# Editing a nanobody against the ClpS adaptor

The nanobody covers a mostly helical surface on the ATP-dependent Clp protease adaptor ClpS from Planctomycetota. Two helical stretches and the short loop between them present valines, methionines, a cysteine and a proline among charged glutamates and arginines.

Target sequence: MTQPTATTNPLSIPRSSATTRPVSTPSTSVTKLPPWKVVLHNDAVNEMEHVVESLCRFARLSVPAATRCTMEAHKKGLSMVLATHREHAELVAEQLTSLSLCVTIEAC

Starting nanobody (VHH): EVQLVESGGGLVQPGGSLRLSCAASGRDISDYSNGWFRQAPGKGRELVASIDERGVFTYYPDSVEGRFTISRDNAKRMVYLQMNSLRAEDTAVYYCAASLLRIGEPPEFYWGQGTQVTVSS

Modelled complex:
Amino acid sequence: MTQPTATTNPLSIPRSSATTRPVSTPSTSVTKLPPWKVVLHNDAVNEMEHVVESLCRFARLSVPAATRCTMEAHKKGLSMVLATHREHAELVAEQLTSLSLCVTIEAC
Amino acid sequence: EVQLVESGGGLVQPGGSLRLSCAASGRDISDYSNGWFRQAPGKGRELVASIDERGVFTYYPDSVEGRFTISRDNAKRMVYLQMNSLRAEDTAVYYCAASLLRIGEPPEFYWGQGTQVTVSS
Repeated sequence: MTQPTATTNPLSIPRSSATTRPVSTPSTSVTKLPPWKVVLHNDAVNEMEHVVESLCRFARLSVPAATRCTMEAHKKGLSMVLATHREHAELVAEQLTSLSLCVTIEAC
Repeated sequence: EVQLVESGGGLVQPGGSLRLSCAASGRDISDYSNGWFRQAPGKGRELVASIDERGVFTYYPDSVEGRFTISRDNAKRMVYLQMNSLRAEDTAVYYCAASLLRIGEPPEFYWGQGTQVTVSS
């Protein structure tokens, strides 16, 4: 079946794969942008159905996930809605804020 | 577009059971997550059960957990709410909801028209 690659346990025949240049040189790898999270905060004004519907439509959460976030924000004061790249987090937060939800974004 | 029609509501005594049904028409509901909400007189709508599009993940608030069960049958385009051990405080209009999850399509969220459940002696 398959191997090895052949290559084998590190010290067998060709040394190869131990190859390797330093395993991760930060300067040569593609840098991933840190994820940003959108955070929903509790508020006393919005009805629960409005919050759930808004999260489903604009954060694209399933109904269970949106409901969990809504209940968590109610019980604990805040809940993480999603983590994504900065520009998307900003867009989602702007959309949710335009619907009167209390949201912030932050780097993870 | 999806249209949701609830049925199965009615009058029941405390401790009794009812099964609500939500029939979806228009579009196949296999791309939608679903929920049941209720609204008692003078109050806002609150969630009572939710389920993802595959029927794998569910969420219930503490007030109904252990008594209510959501399920779905995608082939029949149905979502169900089994309600057991009913109490007077469960009296409300119950609404089915559906939310489209597919990326690349416009977001959609739909409500049914509601079905009344009354728990009283």

Every verdict on binding, like every structure, comes from a computed prediction rather than a measurement. Numbering is sequential along each chain, with no antibody scheme applied. Target residues are always labelled as such, and all others belong to the binder. Each step edits the baseline, the best design so far, and is compared with it.

## Step 1: P107A

P107 in CDR3 rests against target R57 and R60. From what the model says, P107A likely enhances binding by a large margin, and it becomes the baseline.

A107 keeps only the contact with target R57. L101 trades target S62 for target R60, and Y59 leaves target P64. Removing the proline ring may let CDR3 settle more comfortably along the arginines.

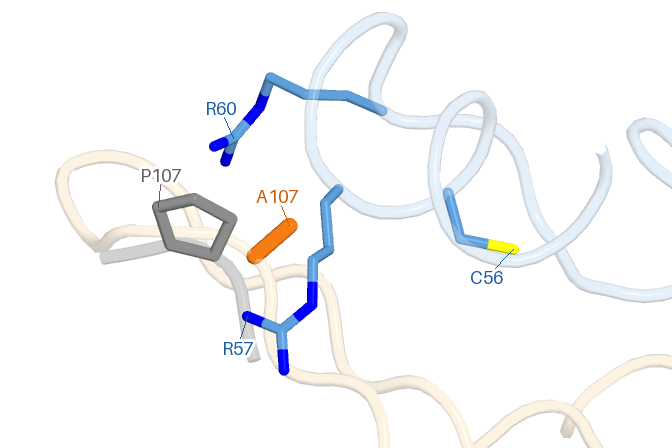
P107A, with the old side chain in gray, the new one in orange and target C56, R57 and R60 in blue. Here and below, any dashes link polar atoms that lie close in one sampled model; only those that persist from model to model count as bonds in the text.

## Step 2: S50N/Y59I

In CDR2, S50 touches target V63 and P64 and hydrogen-bonds to target T67, while Y59 lies across target T67, R68 and M71. The takeaway for S50N/Y59I is that predicted binding deteriorates sharply, so the baseline stays.

The model finds no reliable placement for this variant. Asparagine may crowd a tight site, or isoleucine may cover the helix less well than a flat ring.

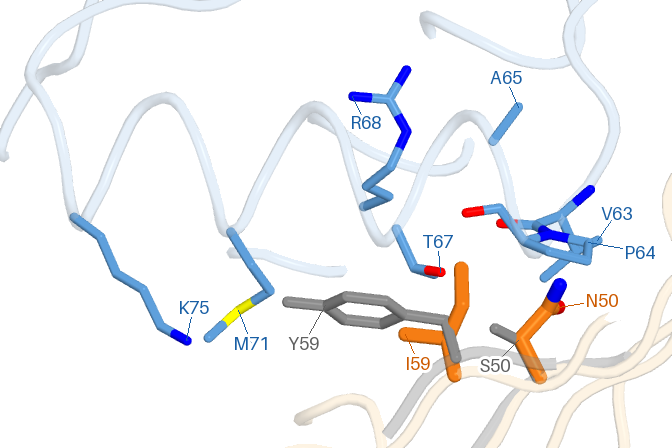
S50N/Y59I laid onto the earlier pose, near target V63, P64, T67, R68 and M71.

## Step 3: D31R/T58I

Neither D31 in CDR1 nor T58 in CDR2 makes lasting contact with the target. The model says D31R/T58I strengthens the interface, and both replacements join the baseline.

The new residues make no steady contact either. Elsewhere, framework F37 gains target T67, and F57 gains target P64 and A65. An indirect effect on loop shape is possible, but the contacts do not explain the gain or show which replacement matters.

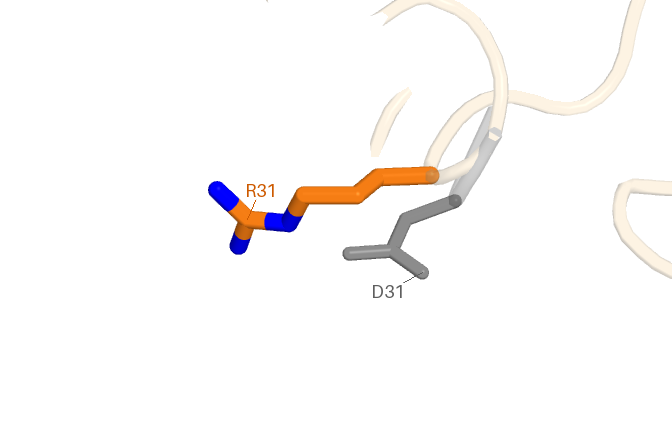
D31R, with no target residue near enough to be drawn.

## Step 4: S99T/P106R

In CDR3, S99 sits against target C56, and P106 against target R57 and F58. In the S99T/P106R variant, predicted recognition of the target is far poorer than in the baseline, and the pair is dropped.

No dependable pose emerges. Threonine's extra methyl may not fit, or the arginine may reshape the loop and bring positive charge too close to target R57.

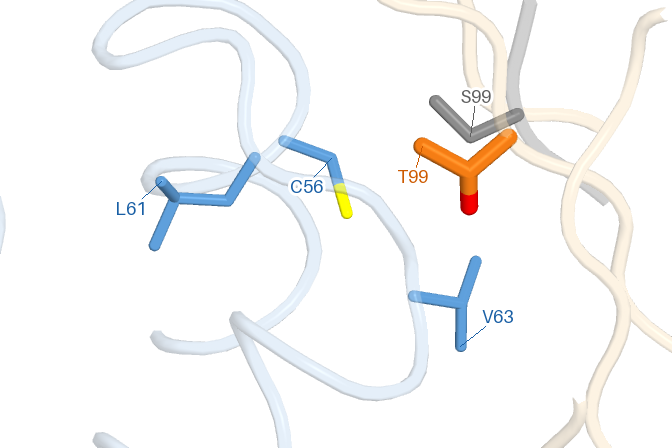
S99T laid onto the earlier pose, beside target C56, L61 and V63.

## Step 5: S50Y/I51E

S50 lies against target V63, P64 and T67, while its CDR2 neighbour I51 only grazes target P64. From what the model says, S50Y/I51E likely diminishes binding greatly. Neither replacement is kept.

The binder's position becomes uncertain. Tyrosine is probably too bulky for the space serine occupies, and glutamate puts a charge at a position that usually faces the nanobody's core.

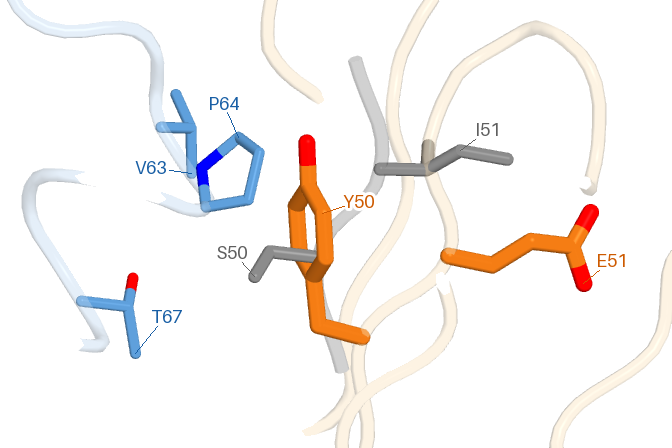
S50Y/I51E with target V63, P64 and T67.

## Step 6: F109M

F109 in CDR3 lies on one helix, against target V52, E53, C56 and R57. The takeaway for F109M is a steep fall in predicted binding, so phenylalanine stays.

There is no trustworthy pose to inspect, but this lone replacement ties the loss to position 109. Methionine is also hydrophobic, which suggests that the site depends on the flat, rigid shape of the phenyl ring.

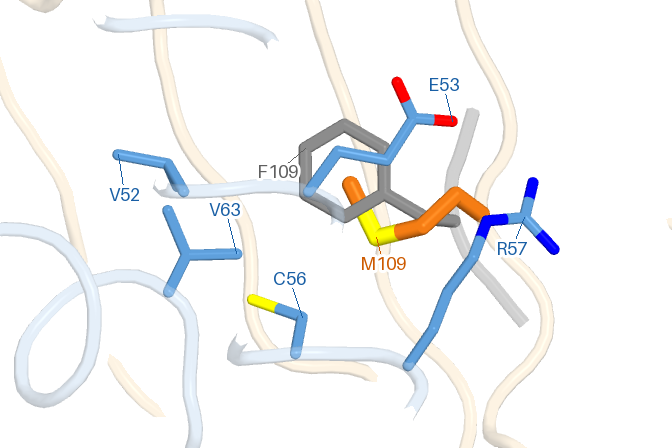
F109M with target V52, E53, C56 and R57.

## Step 7: S50T/Y59F

S50 touches target V63 and P64 and hydrogen-bonds to target T67, and Y59 spans target T67, R68 and M71. The model says S50T/Y59F weakens the interface, and the baseline stands.

T50 touches target P64 and T67 without the hydrogen bond, and F59 retains only target M71. L47 gains target M71, but F37 loses target V52 and T67, and F57 loses target P64. The added methyl, the missing tyrosine hydroxyl or both seem to disturb packing well beyond the edited positions.

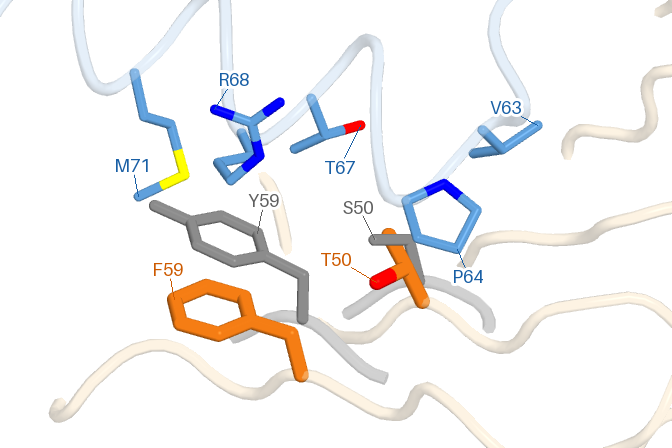
S50T/Y59F with target V63, P64, T67, R68 and M71.

## Step 8: D52L/S99Y

D52 in CDR2 just brushes target P64, and S99 meets target C56. In the D52L/S99Y variant, modelled recognition is much poorer than in the baseline, so both replacements are discarded.

The model cannot settle on a pose. A tyrosine at 99 may hold the two surfaces apart, though the loss of the aspartate could also contribute.

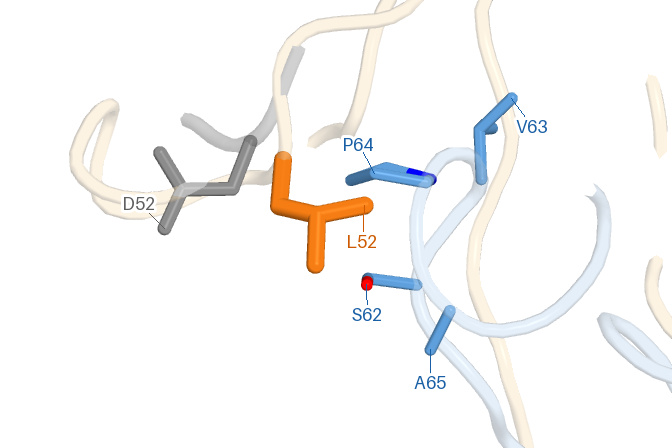
D52L laid onto the earlier pose, near target S62, V63, P64 and A65.

## Step 9: F57Y/F109W

F57 in CDR2 covers target P64 and A65, and F109 covers target V52, E53, C56 and R57. Going by the model, F57Y/F109W likely diminishes binding severely, and it is set aside.

Both residues remain aromatic, yet no convincing complex results. Tryptophan's larger ring may overfill the site at 109, but its effect cannot be separated from that of the new hydroxyl at 57.

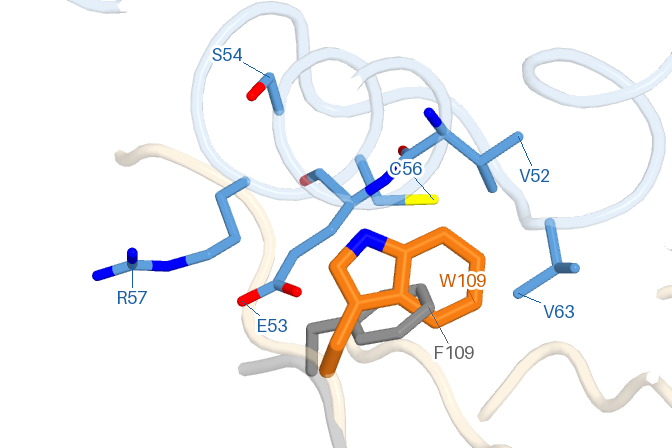
F109W laid onto the earlier pose, against target V52, E53, C56 and R57.

## Step 10: F109E

This replacement puts an acid where the F109 ring meets target V52, E53, C56 and R57. Here the takeaway is that computed binding deteriorates badly, and the baseline is unchanged.

The variant has no reliable pose. Glutamate probably gives up nonpolar packing while placing a negative charge beside target E53.

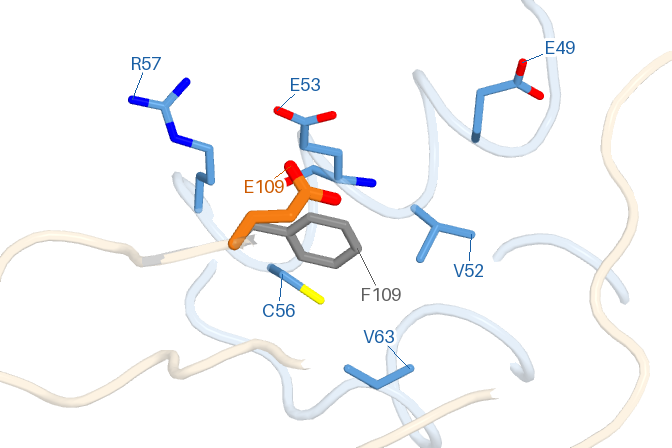
F109E laid onto the earlier pose, near target E49, V52, E53, C56 and R57.

## Step 11: S99D/L101P

Within CDR3, S99 contacts target C56 and L101 leans on target R60. The model says S99D/L101P greatly weakens the interface, so neither is carried forward.

With the placement uncertain, the cause remains open. Burying an aspartate would be costly, and proline both removes leucine's reach and restricts the backbone.

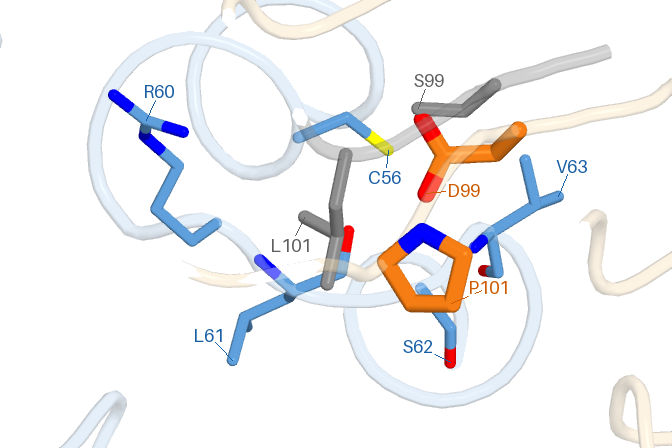
S99D/L101P with target C56, R60, L61, S62 and V63.

## Step 12: E105M/F109M

E105 in CDR3 hydrogen-bonds through its backbone to target R60, and F109 occupies the patch around target C56. In the E105M/F109M variant, predicted recognition falls far below that of the baseline, which is retained.

No clear pose appears. F109M alone causes a large predicted loss in step 6 and could account for this one. E105M does not rescue it, and its own effect is unknown.

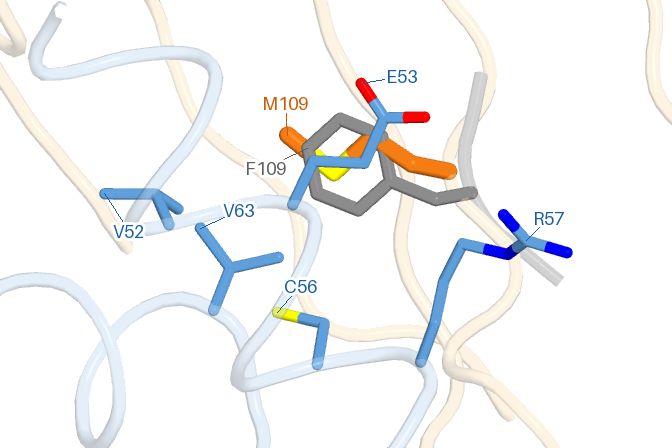
F109M laid onto the earlier pose, beside target V52, E53, C56 and R57.

## Step 13: F109V

A short, branched side chain replaces the ring that touches target V52, E53, C56 and R57. From what the model says, F109V likely diminishes binding by a wide margin, and F109 remains.

The model cannot place this binder with confidence. Valine is nonpolar but presumably too short to span the patch that phenylalanine covers.

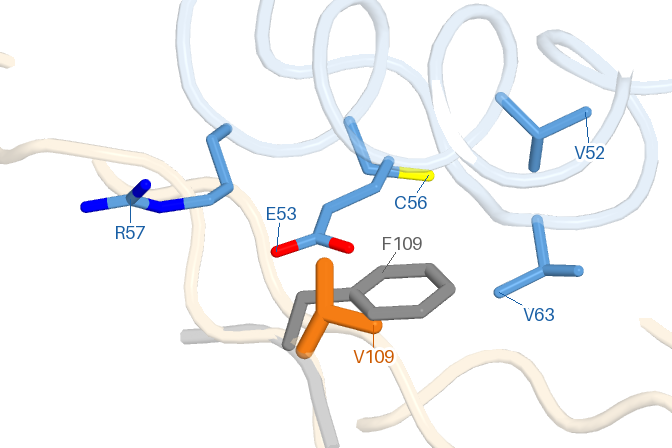
F109V laid onto the earlier pose, facing target V52, E53, C56 and R57.

## Step 14: G35I/S99V

G35 in CDR1 makes only glancing contact with target V63, and S99 rests on target C56. The takeaway for G35I/S99V is that predicted binding deteriorates, so the pair is not adopted.

The binder shifts. Both new side chains meet target V63, and I35 also reaches target T67. R45 gains a salt bridge to target E49, S50 packs against target T67, and D52 against target P64. However, S33 loses target S62 and its hydrogen bond to target V63, and F37 loses target V52. The added bulk seems to displace the binder, at a cost that the new contacts do not repay.

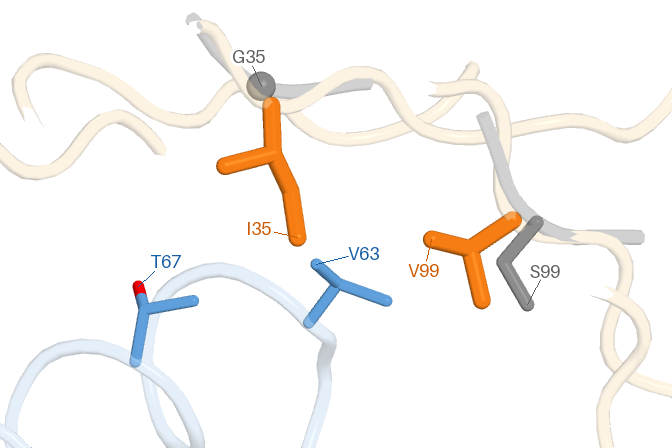
G35I/S99V with target V63 and T67, the old binder laid onto the new pose.

## Step 15: S33W/E105D

S33 in CDR1 touches target S62 and V63 and hydrogen-bonds to the latter's backbone, while the E105 backbone bonds to target R60. The model says S33W/E105D weakens the interface drastically, and the baseline holds.

No credible pose is found. Tryptophan is unlikely to fit where serine does or to reproduce its close hydrogen bond, although aspartate may also alter CDR3.

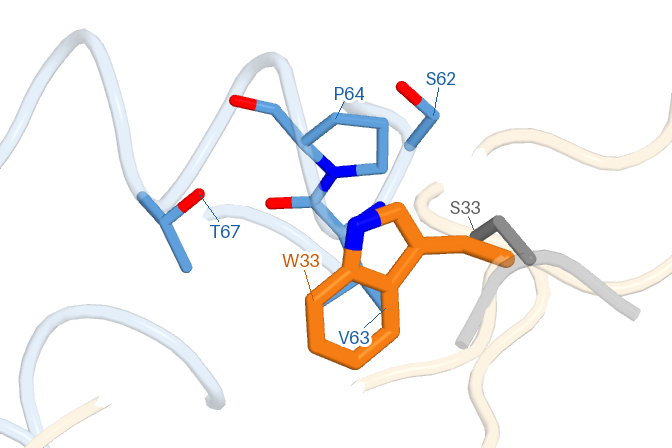
S33W laid onto the earlier pose, near target S62, V63, P64 and T67.

## Step 16: S50A/F57D

S50 contacts target V63 and P64 and hydrogen-bonds to target T67, and F57 lies on target P64 and A65. In the S50A/F57D variant, predicted recognition improves over the baseline, and both replacements are kept.

A50 still touches target V63 and P64, without the hydrogen bond. D57 keeps target P64 and forms a salt bridge with target R68, which also bonds to the I58 backbone. F37 trades target T67 for target E49, Y59 loses target M71, and D62 loses its salt bridge to target K75. The new polar contacts plausibly outweigh these losses, and alanine may suit the nonpolar spot, but neither replacement is tested alone.

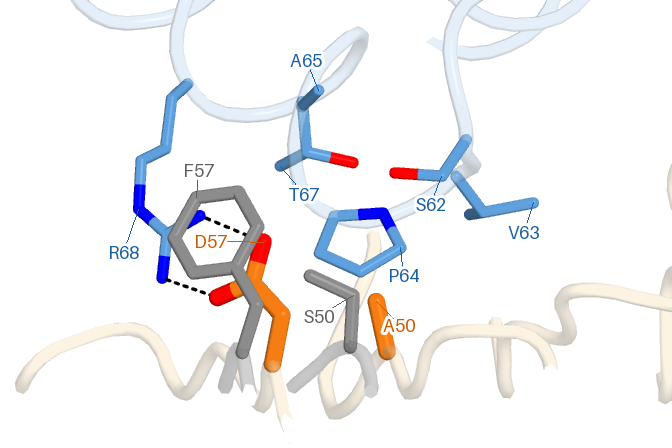
S50A/F57D with target V63, P64, A65, T67 and R68.

## The resulting design: D31R/S50A/F57D/T58I/P107A

The best design overall combines steps 1, 3 and 16. It is predicted to bind far better than the start, with a confidently modelled interface.

Final sequence: EVQLVESGGGLVQPGGSLRLSCAASGRDISRYSNGWFRQAPGKGRELVAAIDERGVDIYYPDSVEGRFTISRDNAKRMVYLQMNSLRAEDTAVYYCAASLLRIGEPAEFYWGQGTQVTVSS

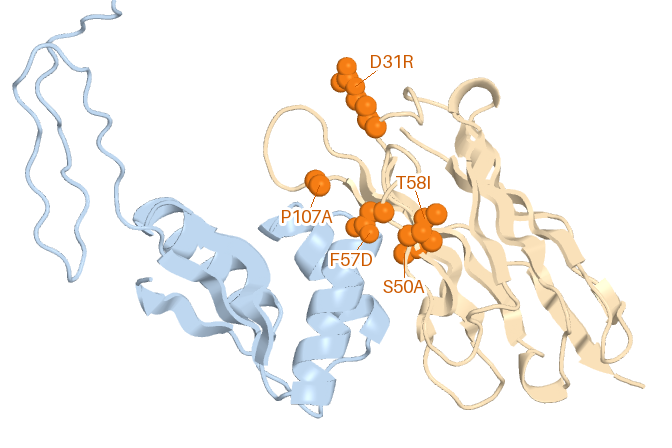
The whole final complex, with the target in pale blue, the binder in pale orange and side chains that differ from the start as orange spheres.

## What this target wants from a binder

On the first helix, the predictions favor phenylalanine at 109, against target E53, C56 and R57. Methionine, valine and glutamate each fare far worse alone, as does tryptophan in a pair. Framework F37, R45 and W111 gather around target E49, though none is varied here.

Along the rest of CDR3, the predictions favor alanine over proline at 107, the only gain traced to a single replacement. In the final model its backbone hydrogen-bonds to that of target R57, while L101 and the G104 backbone engage target R60 and P106 meets target F58.

Around target C56, V63 and P64, small side chains appear preferable: serine at 33 and 99, glycine at 35, and alanine or serine at 50. On the second helix, the favored design has tyrosine at 59 and an aspartate at 57 facing target R68. These preferences rest on paired replacements and are less certain.

The predictions argue against replacing the phenyl ring at 109 or adding bulk at 33, 35, 50 or 99, even when the replacement looks conservative.